# Mutating a minibinder against a GST N-terminal domain-containing protein

The target is a GST N-terminal domain-containing protein.

Target sequence: MIFEGLRWIIGRGVLAYEKMTAPEAPVYSMEQQAAIDAQTQGLALYEFKACPFCMKVRQEFRRKGLNVELRDARRNPAWGDELREEGGKYQTPCLKITSGDGQVEWLYESNDIIDWLGENIVIQA

Starting binder: GDEDDEGDSEEDVAADVAAMLATFSPEEQALIEAQGTVFQNAAIVAARNGGDPELLRVAFRDFPALMRLMDELRERRRR

A model of the two together, with the target as the first chain:
């Protein structure tokens, strides 16, 4: 069993580290950003705020300039229930990927999500 | 969202971490706790010195090691 104070300090560390290490945001033209946003509009990240794995994904969004909806699965029970029941397990982060035909994929694991973003979101340099 | 109101509730922060840790075995949690204690001790030193920004930066050198440990443990479970 982990002490309540230790969990609190770990969580505070995640939030502070995220702020202190936030990557520099890229500068895109309006046209470039619109092309990126068209590719990310079907994405939602199910997350906990003080989760280090979720922080890794949020930082990747910042680094690439991606606008992805964040869904707090702990503070919002409906999103937590959806993650558990439709995604299959109550674990974050999880990227919900909704295609244009309405098909849904639930992609778990921060490193797999980051790899998926690199393979599927085209950013013209 | 509000950076101070929602993310700063002490109970909510601890609960976020508890929910994340629930995916680890008791043995893995013990490893995370040991490394987390290193970070905690560094954070206490910074607090005792008035939150000196330099001491805070030193304390946050210990935090990447904690994150690497957690990432490594989760990677093992994927395989």
């Amino acid at each position: 069993m982990i002490f309540e104070g230790l969990r609190w300090i770990i969580g505070r560390g995640v939030l502070a580290y995220e702020k202190m290490t936030a990557p520099e945001a890229p500068v895109y033209s309006m046209e470039q950003q619109a092309a990126i946003d068209a590719q990310t509009q079907g994405l939602a990240l199910y997350e906990f705020k003080a989760c280090p794995f979720c922080m890794k994904v949020r930082q990747e969004f910042r680094r690439k300039g991606l606008n992805v909806e964040l869904r707090d699965a702990r503070r919002n029970p409906a999103w937590g229930d959806e993650l558990r029941e439709e995604g299959g397990k109550y674990q974050t982060p999880c990227l919900k990927i909704t295609s244009g035909d309405g098909q849904v994929e639930w992609l778990y694991e921060s490193n797999d999500i980051i790899d998926w973003l690199g393979e599927n979101i085209v950013i013209q340099a | 969202g509000d950076e101070d109101d929602e993310g700063d509730s002490e109970e909510d922060v601890a609960a976020d971490v508890a929910a994340m840790l629930a995916t680890f075995s008791p043995e893995e949690q013990a490893l995370i706790e040991a490394q987390g204690t290193v970070f905690q001790n560094a954070a206490i030193v910074a607090a005792r010195n008035g939150g000196d920004p330099e001491l805070l930066r030193v304390a946050f050198r210990d935090f990447p090691a904690l994150m690497r440990l957690m990432d490594e443990l989760r990677e093992r479970r994927r395989r």

All structures and outcomes here are computed rather than measured, so read every effect on binding as a prediction.

## Step 1: D2L, D12E, D71E

In the starting binder, loop residue Asp2 has no stable target contact. Asp12 in helix 1 pairs with target Arg74, and Asp71 in helix 3 with target Lys56. If these mutations were made, binding would probably be about the same.

Both glutamates keep those salt bridges, and Glu12 adds one to target Arg75. Conserving the charges may explain the similar result. The starting design remains the running best.

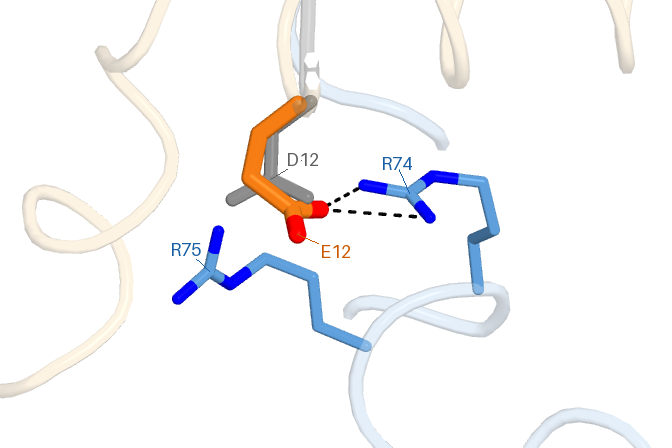
D12E beside target Arg74 and Arg75, with the old side chain gray, the new one orange and target residues blue. Here and below, any dashes link polar atoms that lie close in one sampled model; the text follows the consensus of the predictions, so the two can differ.

## Step 2: D2L, D8L, E10P

Binder Asp2 is free, loop residue Asp8 forms a salt bridge with target Arg12, and Glu10, early in helix 1, rests on target Trp8. Under these mutations, predicted affinity goes up.

Leu8 lies against target Lys49 and Arg75, Pro10 only grazes target Trp8, and Leu2 finds no partner. Leucine may suit the aliphatic stems of those basic residues, and proline often fits a helix's first turn, but neither effect is isolated. All three mutations carry forward.

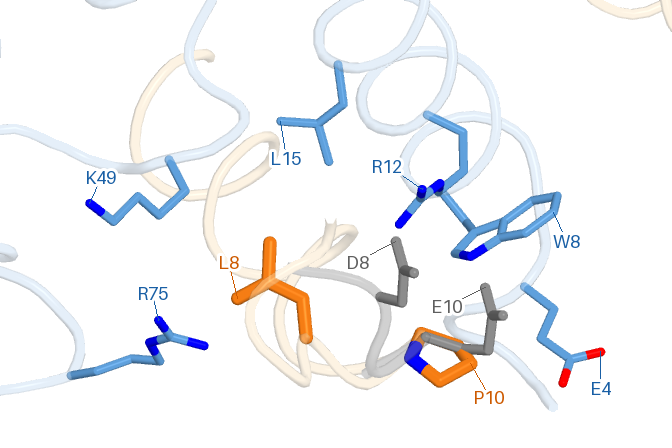
D8L and E10P with target Trp8, Arg12, Lys49 and Arg75.

## Step 3: P10Q, E33F, F60Y

Binder Pro10 grazes target Trp8, Glu33 in helix 2 touches target Leu6, and Phe60 in helix 3 touches target Met20. The modeled complex suggests that these mutations loosen binding versus the running best.

Gln10 meets target Trp8, Phe33 spreads across target Phe3, Leu6, Arg7 and Ile10, and Tyr60 shifts to target Ala16. These contacts do not explain the loss.

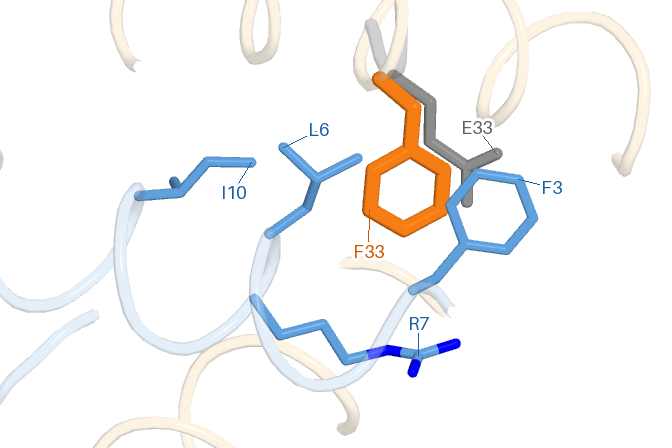
E33F among target Phe3, Leu6, Arg7 and Ile10.

## Step 4: P10I, D16L

Binder Pro10 sits lightly against target Trp8. Asp16 in helix 1 touches target Phe48 and Ala50, hydrogen-bonds to the backbone of target Lys49 and Ala50, and pairs with target Arg74. With these mutations, binding would probably be severely compromised.

The variant cannot be placed reliably on the target. The likeliest cause is that leucine supplies neither the hydrogen bonds nor the charge of Asp16, though P10I may contribute.

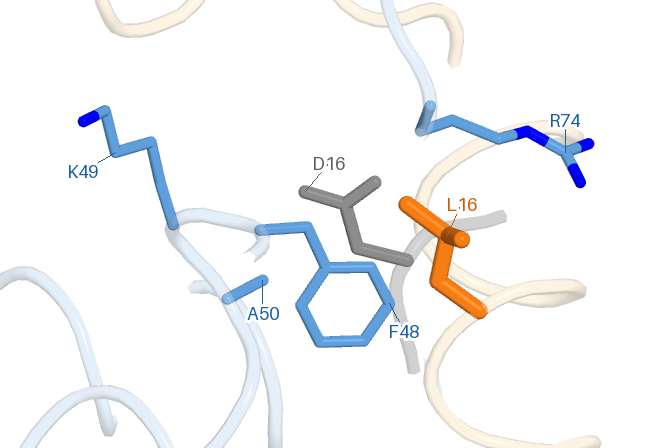
D16L with target Phe48, Lys49, Ala50 and Arg74.

## Step 5: E11R, D71N

Binder Glu11 in helix 1 has no lasting target contact, while Asp71 pairs with target Lys56. Under these mutations, computed affinity holds steady.

Arg11 also stays off the target. Asn71 hydrogen-bonds to target Lys56, which may make up for the lost salt bridge. Neither mutation is kept.

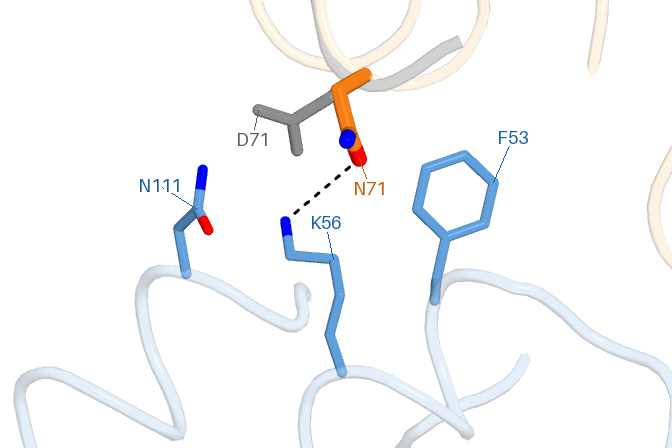
D71N near target Phe53, Lys56 and Asn111.

## Step 6: E6W, A15D

Binder loop residue Glu6 brushes target Arg75, and Ala15 in helix 1 touches target Arg74. The model suggests that this pair leaves binding essentially unchanged.

Trp6 reaches target Lys49, Arg58 and Leu70. Asp15 pairs with target Arg74, while binder Asp12 and Asp16 switch from that arginine to target Arg75. The added acid seems mainly to reshuffle partners, and the running best stands.

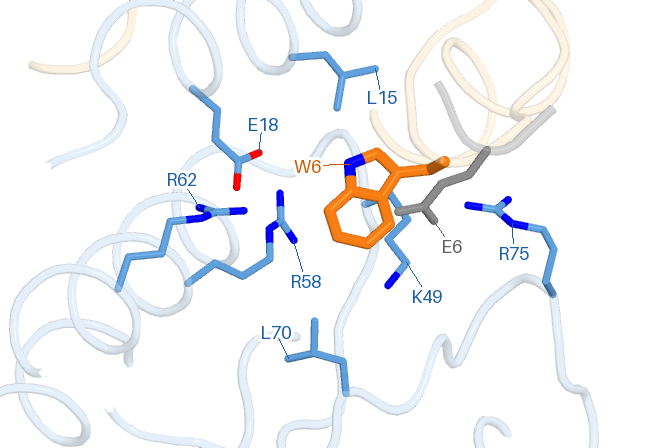
E6W with target Lys49, Arg58, Leu70 and Arg75.

## Step 7: A15K, R77D, R78E

Binder Ala15 touches target Arg74. Late in helix 3, Arg77 is free and Arg78 forms a salt bridge with target Asp112. If these mutations were made, binding would probably be little affected.

Lys15 still touches target Arg74, Asp77 stays free, and Glu78 sits near the like charges of target Glu109 and Asp112. Solvent may soften that repulsion at the helix end. None is kept.

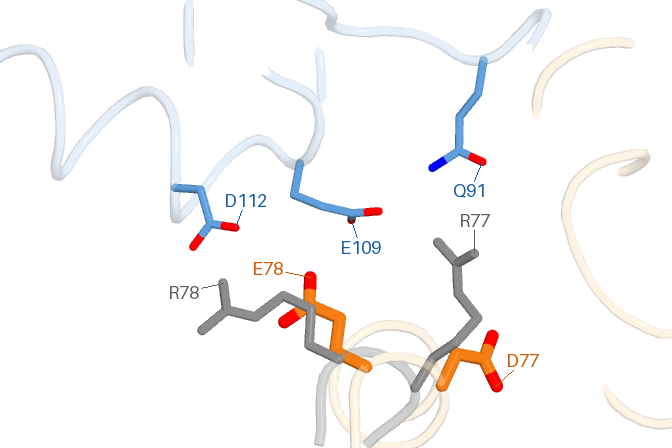
R78E and R77D with target Gln91, Glu109 and Asp112.

## Step 8: D12E, F63L

Binder Asp12 pairs with target Arg74, and Phe63 in helix 3 covers target Gly13, Val14 and Tyr17. Under these mutations, expected affinity rises.

Leu63 keeps target Gly13 and Tyr17. Glu12 gives up the salt bridge and only skims target Arg75, which now pairs with binder Asp16. Leucine may fit the target helix better, and D12E brought no evident gain in step 1, but the credit cannot be separated. Both carry forward.

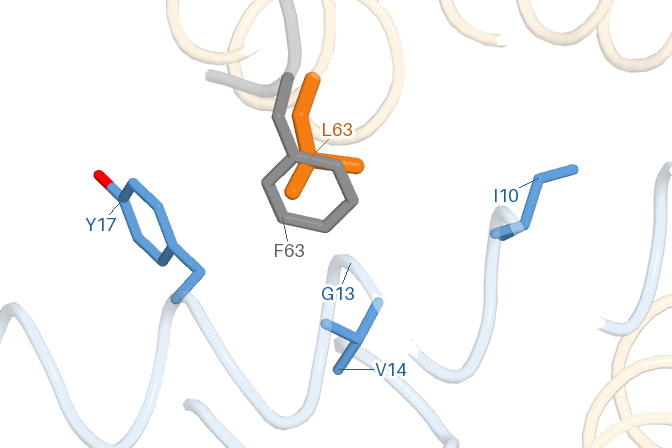
F63L against target Ile10, Gly13, Val14 and Tyr17.

## Step 9: A15E, A19D

In binder helix 1, Ala15 grazes target Arg74, and Ala19 touches target Phe48 and Arg74. The modeled complex shows no clear change in binding.

Both new acids pair with target Arg74, and Asp19 hydrogen-bonds to target Tyr90. Binder Asp16 loses its own bridge to that arginine. The cost of stripping water from the acids may cancel their gains, and neither is kept.

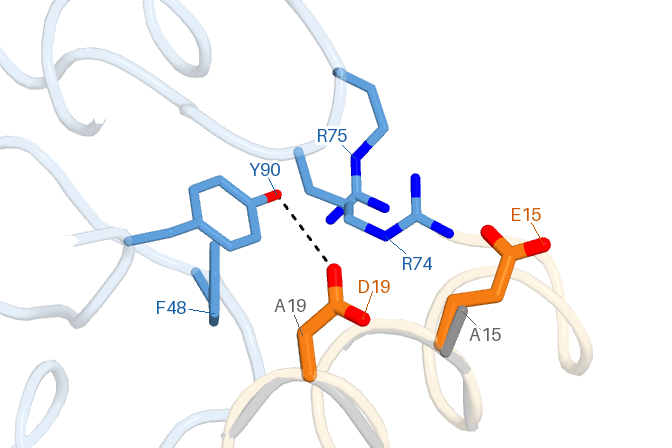
A19D and A15E with target Phe48, Arg74, Arg75 and Tyr90.

## Step 10: D4H, P10W

Binder loop residue Asp4 brushes target Lys49, and Pro10 now rests on target Trp8. If this pair were introduced, binding would probably be weakened.

His4 hydrogen-bonds to target Glu18 and Arg62, and Trp10 stays on target Trp8, but binder Leu8 leaves target Arg75 and Ala19 leaves target Arg74. Moving the loop or removing the proline may unsettle the start of helix 1.

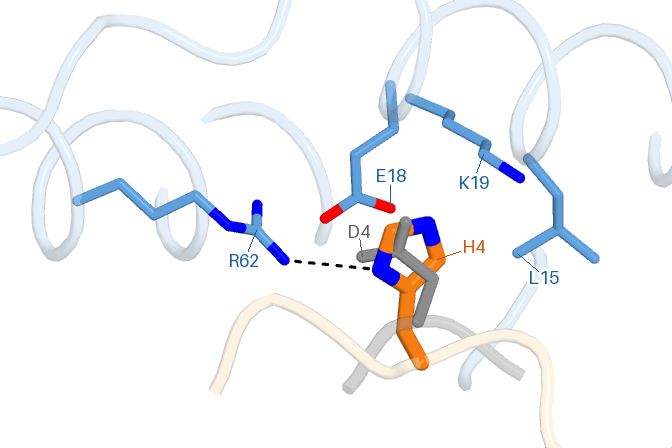
D4H near target Leu15, Glu18, Lys19 and Arg62.

## Step 11: A15E, A19D, E54A

Binder Ala15 and Ala19 lie by target Arg74, with Ala19 also on target Phe48, while Glu54 in helix 3 has no steady partner. Under these mutations, predicted affinity stays level.

Both acids again pair with target Arg74, and Ala54 remains free. Binder Asp16 keeps its bridge this time, so extra charge here appears to add little either way. The running best stands.

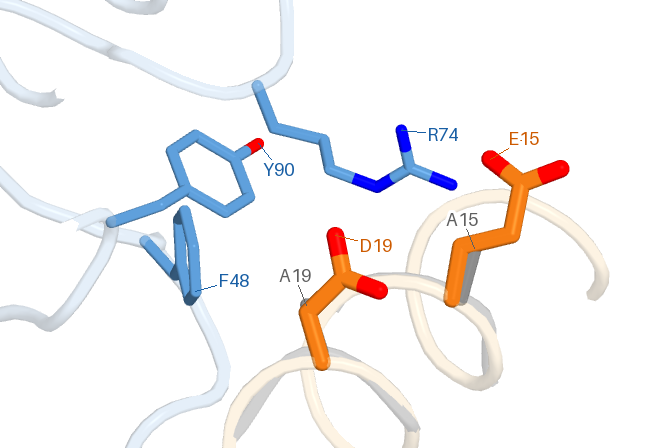
A19D and A15E beside target Phe48, Arg74 and Tyr90.

## Step 12: L8N, L66M

Binder Leu8 lies on target Lys49 and Arg75, and Leu66 in helix 3 on target Ile10. The model suggests that these mutations loosen binding.

Met66 keeps its partner, but Asn8 moves away and only brushes target Arg12 and Leu15. Binder Glu12 gains salt bridges to target Arg74 and Arg75, apparently without compensating. Together with step 2, this points to useful hydrophobic packing at position 8.

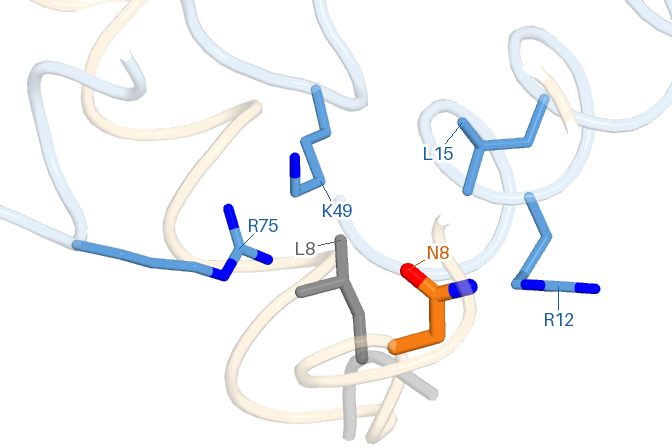
L8N with target Arg12, Leu15, Lys49 and Arg75.

## Step 13: A14N, A18Y

In binder helix 1, Ala14 touches target Arg7 and Trp8, and Ala18 touches the same arginine. If these mutations were made, binding would probably be compromised.

Both new side chains meet target Arg7, but Asn14 loses target Trp8. Small residues may let the two helices approach more closely, and asparagine is also a poorer helix former than alanine.

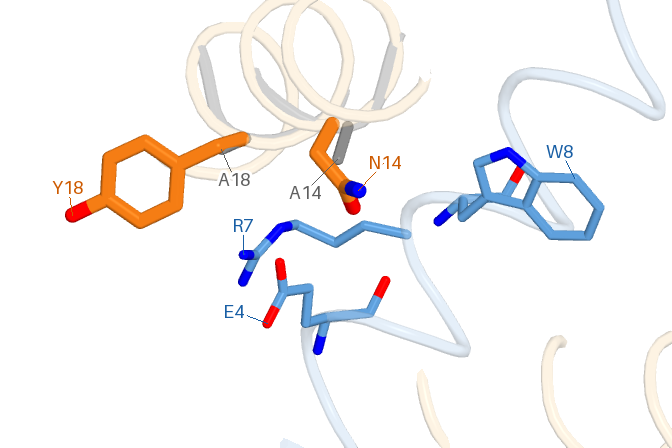
A14N and A18Y facing target Glu4, Arg7 and Trp8.

## Step 14: E12W, D16F, R78Y

Binder Glu12 skims target Arg75, and Arg78 pairs with target Asp112. Binder Asp16 engages the backbone of target Lys49 and Ala50 and the charges of target Arg74 and Arg75. Under these mutations, computed affinity drops sharply.

No trustworthy bound arrangement emerges. As in step 4, a hydrophobic residue replaces Asp16, making its lost polar network the main suspect, although neither step changes it alone.

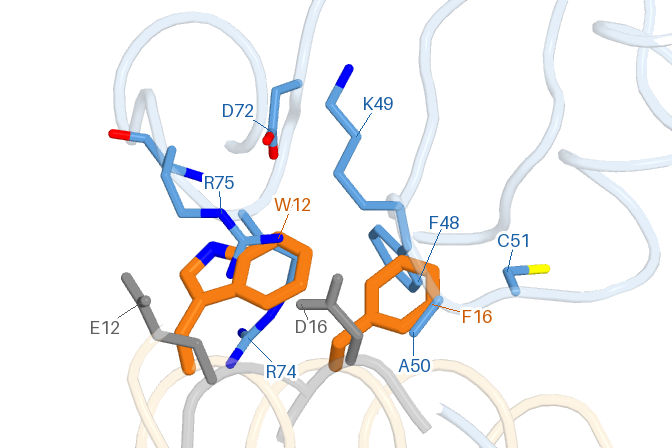
D16F and E12W, with the variant laid onto the earlier design's pose, near target Phe48, Lys49, Ala50, Arg74 and Arg75.

## Step 15: A18F, F24Y, D71N

Binder Ala18 touches target Arg7, Phe24 in the loop after helix 1 touches target Phe53, and Asp71 pairs with target Lys56. The modeled complex points to looser binding than with the running best.

Phe18 keeps its partner, but Tyr24 and Asn71 make only glancing contacts. Binder Met67 loses target Tyr17, and Glu75 loses target Asn111. Since D71N was tolerated in step 5, bulk at position 18 or the hydroxyl at 24 seems the likelier cause.

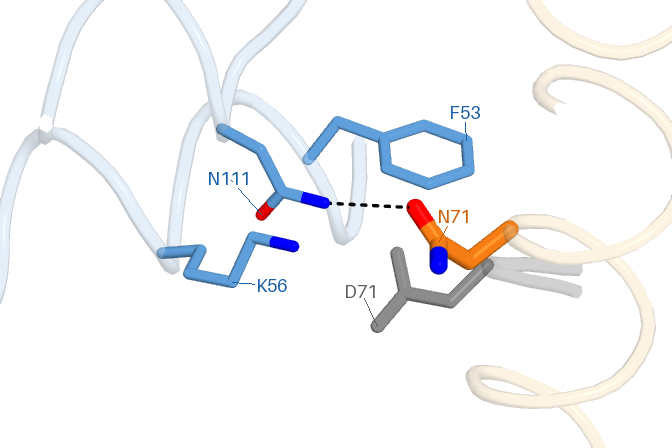
D71N with target Phe53, Lys56 and Asn111.

## Step 16: E28D, Q40K

In binder helix 2, Glu28 has no stable target contact, and Gln40 lies on target Leu6 and Ile9. With these mutations, binding would probably be much the same.

Asp28 stays free and Lys40 keeps both partners, presumably through its aliphatic stem. Neither is adopted.

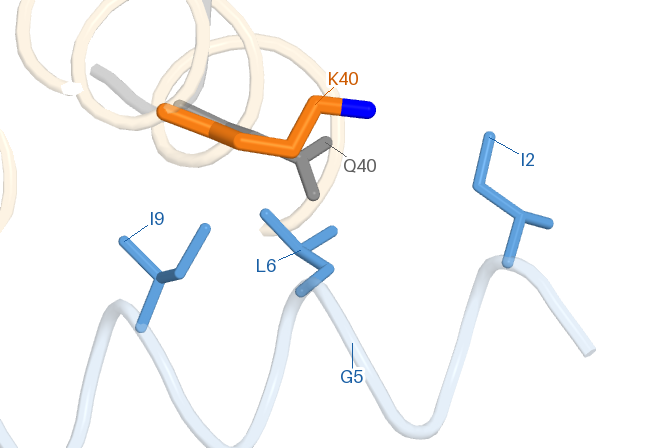
Q40K beside target Ile2, Gly5, Leu6 and Ile9.

## Step 17: L2K, E33I

In the running best, Leu2 touches target Arg62, and Glu33 touches target Phe3 and Leu6. Under this pair, predicted affinity holds steady.

Lys2 loses contact with the target, while Ile33 keeps the same neighbors. Packing at the binder's tip seems dispensable, and the running best stands.

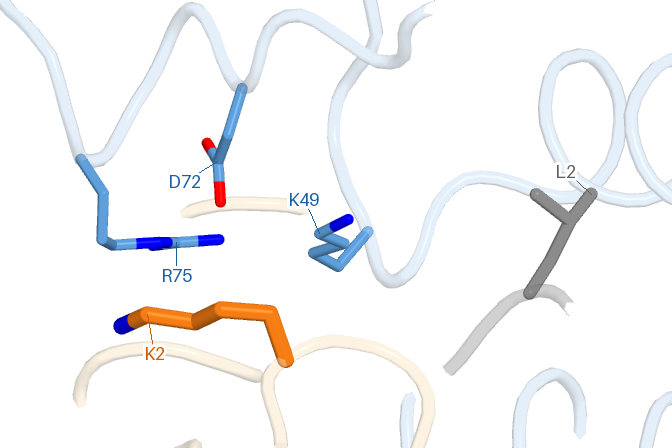
L2K, with the old binder laid onto the new pose, and target Lys49, Asp72 and Arg75.

## Step 18: T23E, P64V

Binder Thr23, at the end of helix 1, touches target Gln91, and Pro64 within helix 3 touches target Tyr17. The modeled complex suggests that these mutations tighten binding.

Both new residues keep the same partners, while binder Ala14 gains target Glu4 and Ala19 loses target Arg74. The contacts explain little. Replacing a mid-helix proline may steady helix 3, though Glu23 could also contribute. Both carry forward.

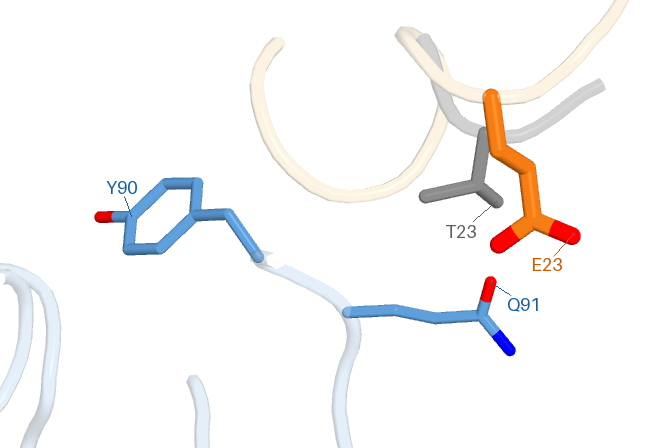
T23E beside target Tyr90 and Gln91.

## Step 19: L2F, V13A

Binder Leu2 touches target Arg62, and Val13 in helix 1 nestles against target Trp8, Gly11 and Arg12. If these mutations were made, binding would probably suffer.

Phe2 has no stable partner, Ala13 reaches only target Gly11, and binder Leu8 loses target Lys49. Losing the position 2 contact was tolerated in step 17, so the likelier cause is that alanine underfills the space beside the glycine.

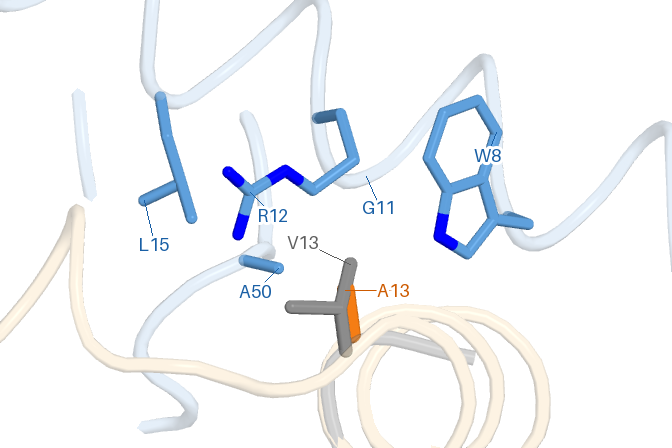
V13A against target Trp8, Gly11 and Arg12.

## The final design

The best design overall comes from step 18 and carries D2L, D8L, E10P, D12E, T23E, F63L and P64V. It is predicted to bind far better than the start, with a confidently modeled interface.

Final binder: GLEDDEGLSPEEVAADVAAMLAEFSPEEQALIEAQGTVFQNAAIVAARNGGDPELLRVAFRDLVALMRLMDELRERRRR

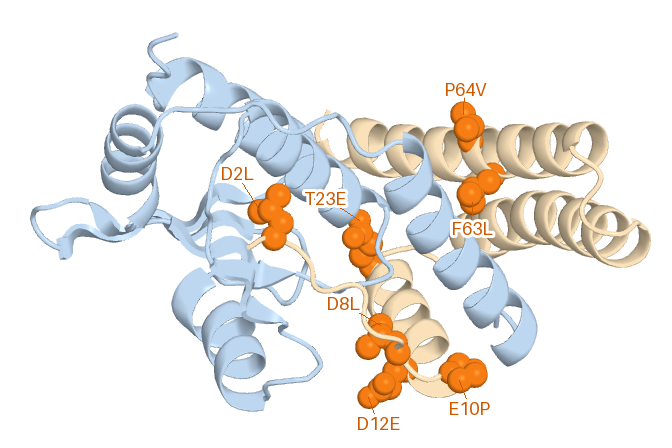
The whole final complex, with the target pale blue, the binder pale orange and side chains that differ from the start as orange spheres.

## What this target wants from a binder

Every step combines mutations, so preferences at single positions are inferences. The predictions most strongly favor aspartate at binder position 16, where it meets the backbone of target Lys49 and Ala50 and the charges of target Arg74 and Arg75. Nearby on the binder, they favor leucine at 8, proline at 10, valine at 13 and small side chains at 14 and 18.

In helix 3, the favored designs place aliphatic Leu63 and Val64 against target Tyr17. Binder Met20, Phe24, Met67 and Met70 cover the patch around target Pro52 and Phe53, while binder Val17, Phe39 and Leu66 cover target Ile9 and Ile10. These hydrophobic contacts appear to carry much of the interface, though most are never varied.

The predictions argue against a hydrophobic residue at 16, a polar one at 8, a smaller one at 13, aromatic bulk at 18 and perhaps proline inside helix 3. More acids around target Arg74 bring no predicted gain, and new contacts from the binder's first few residues do not reliably help.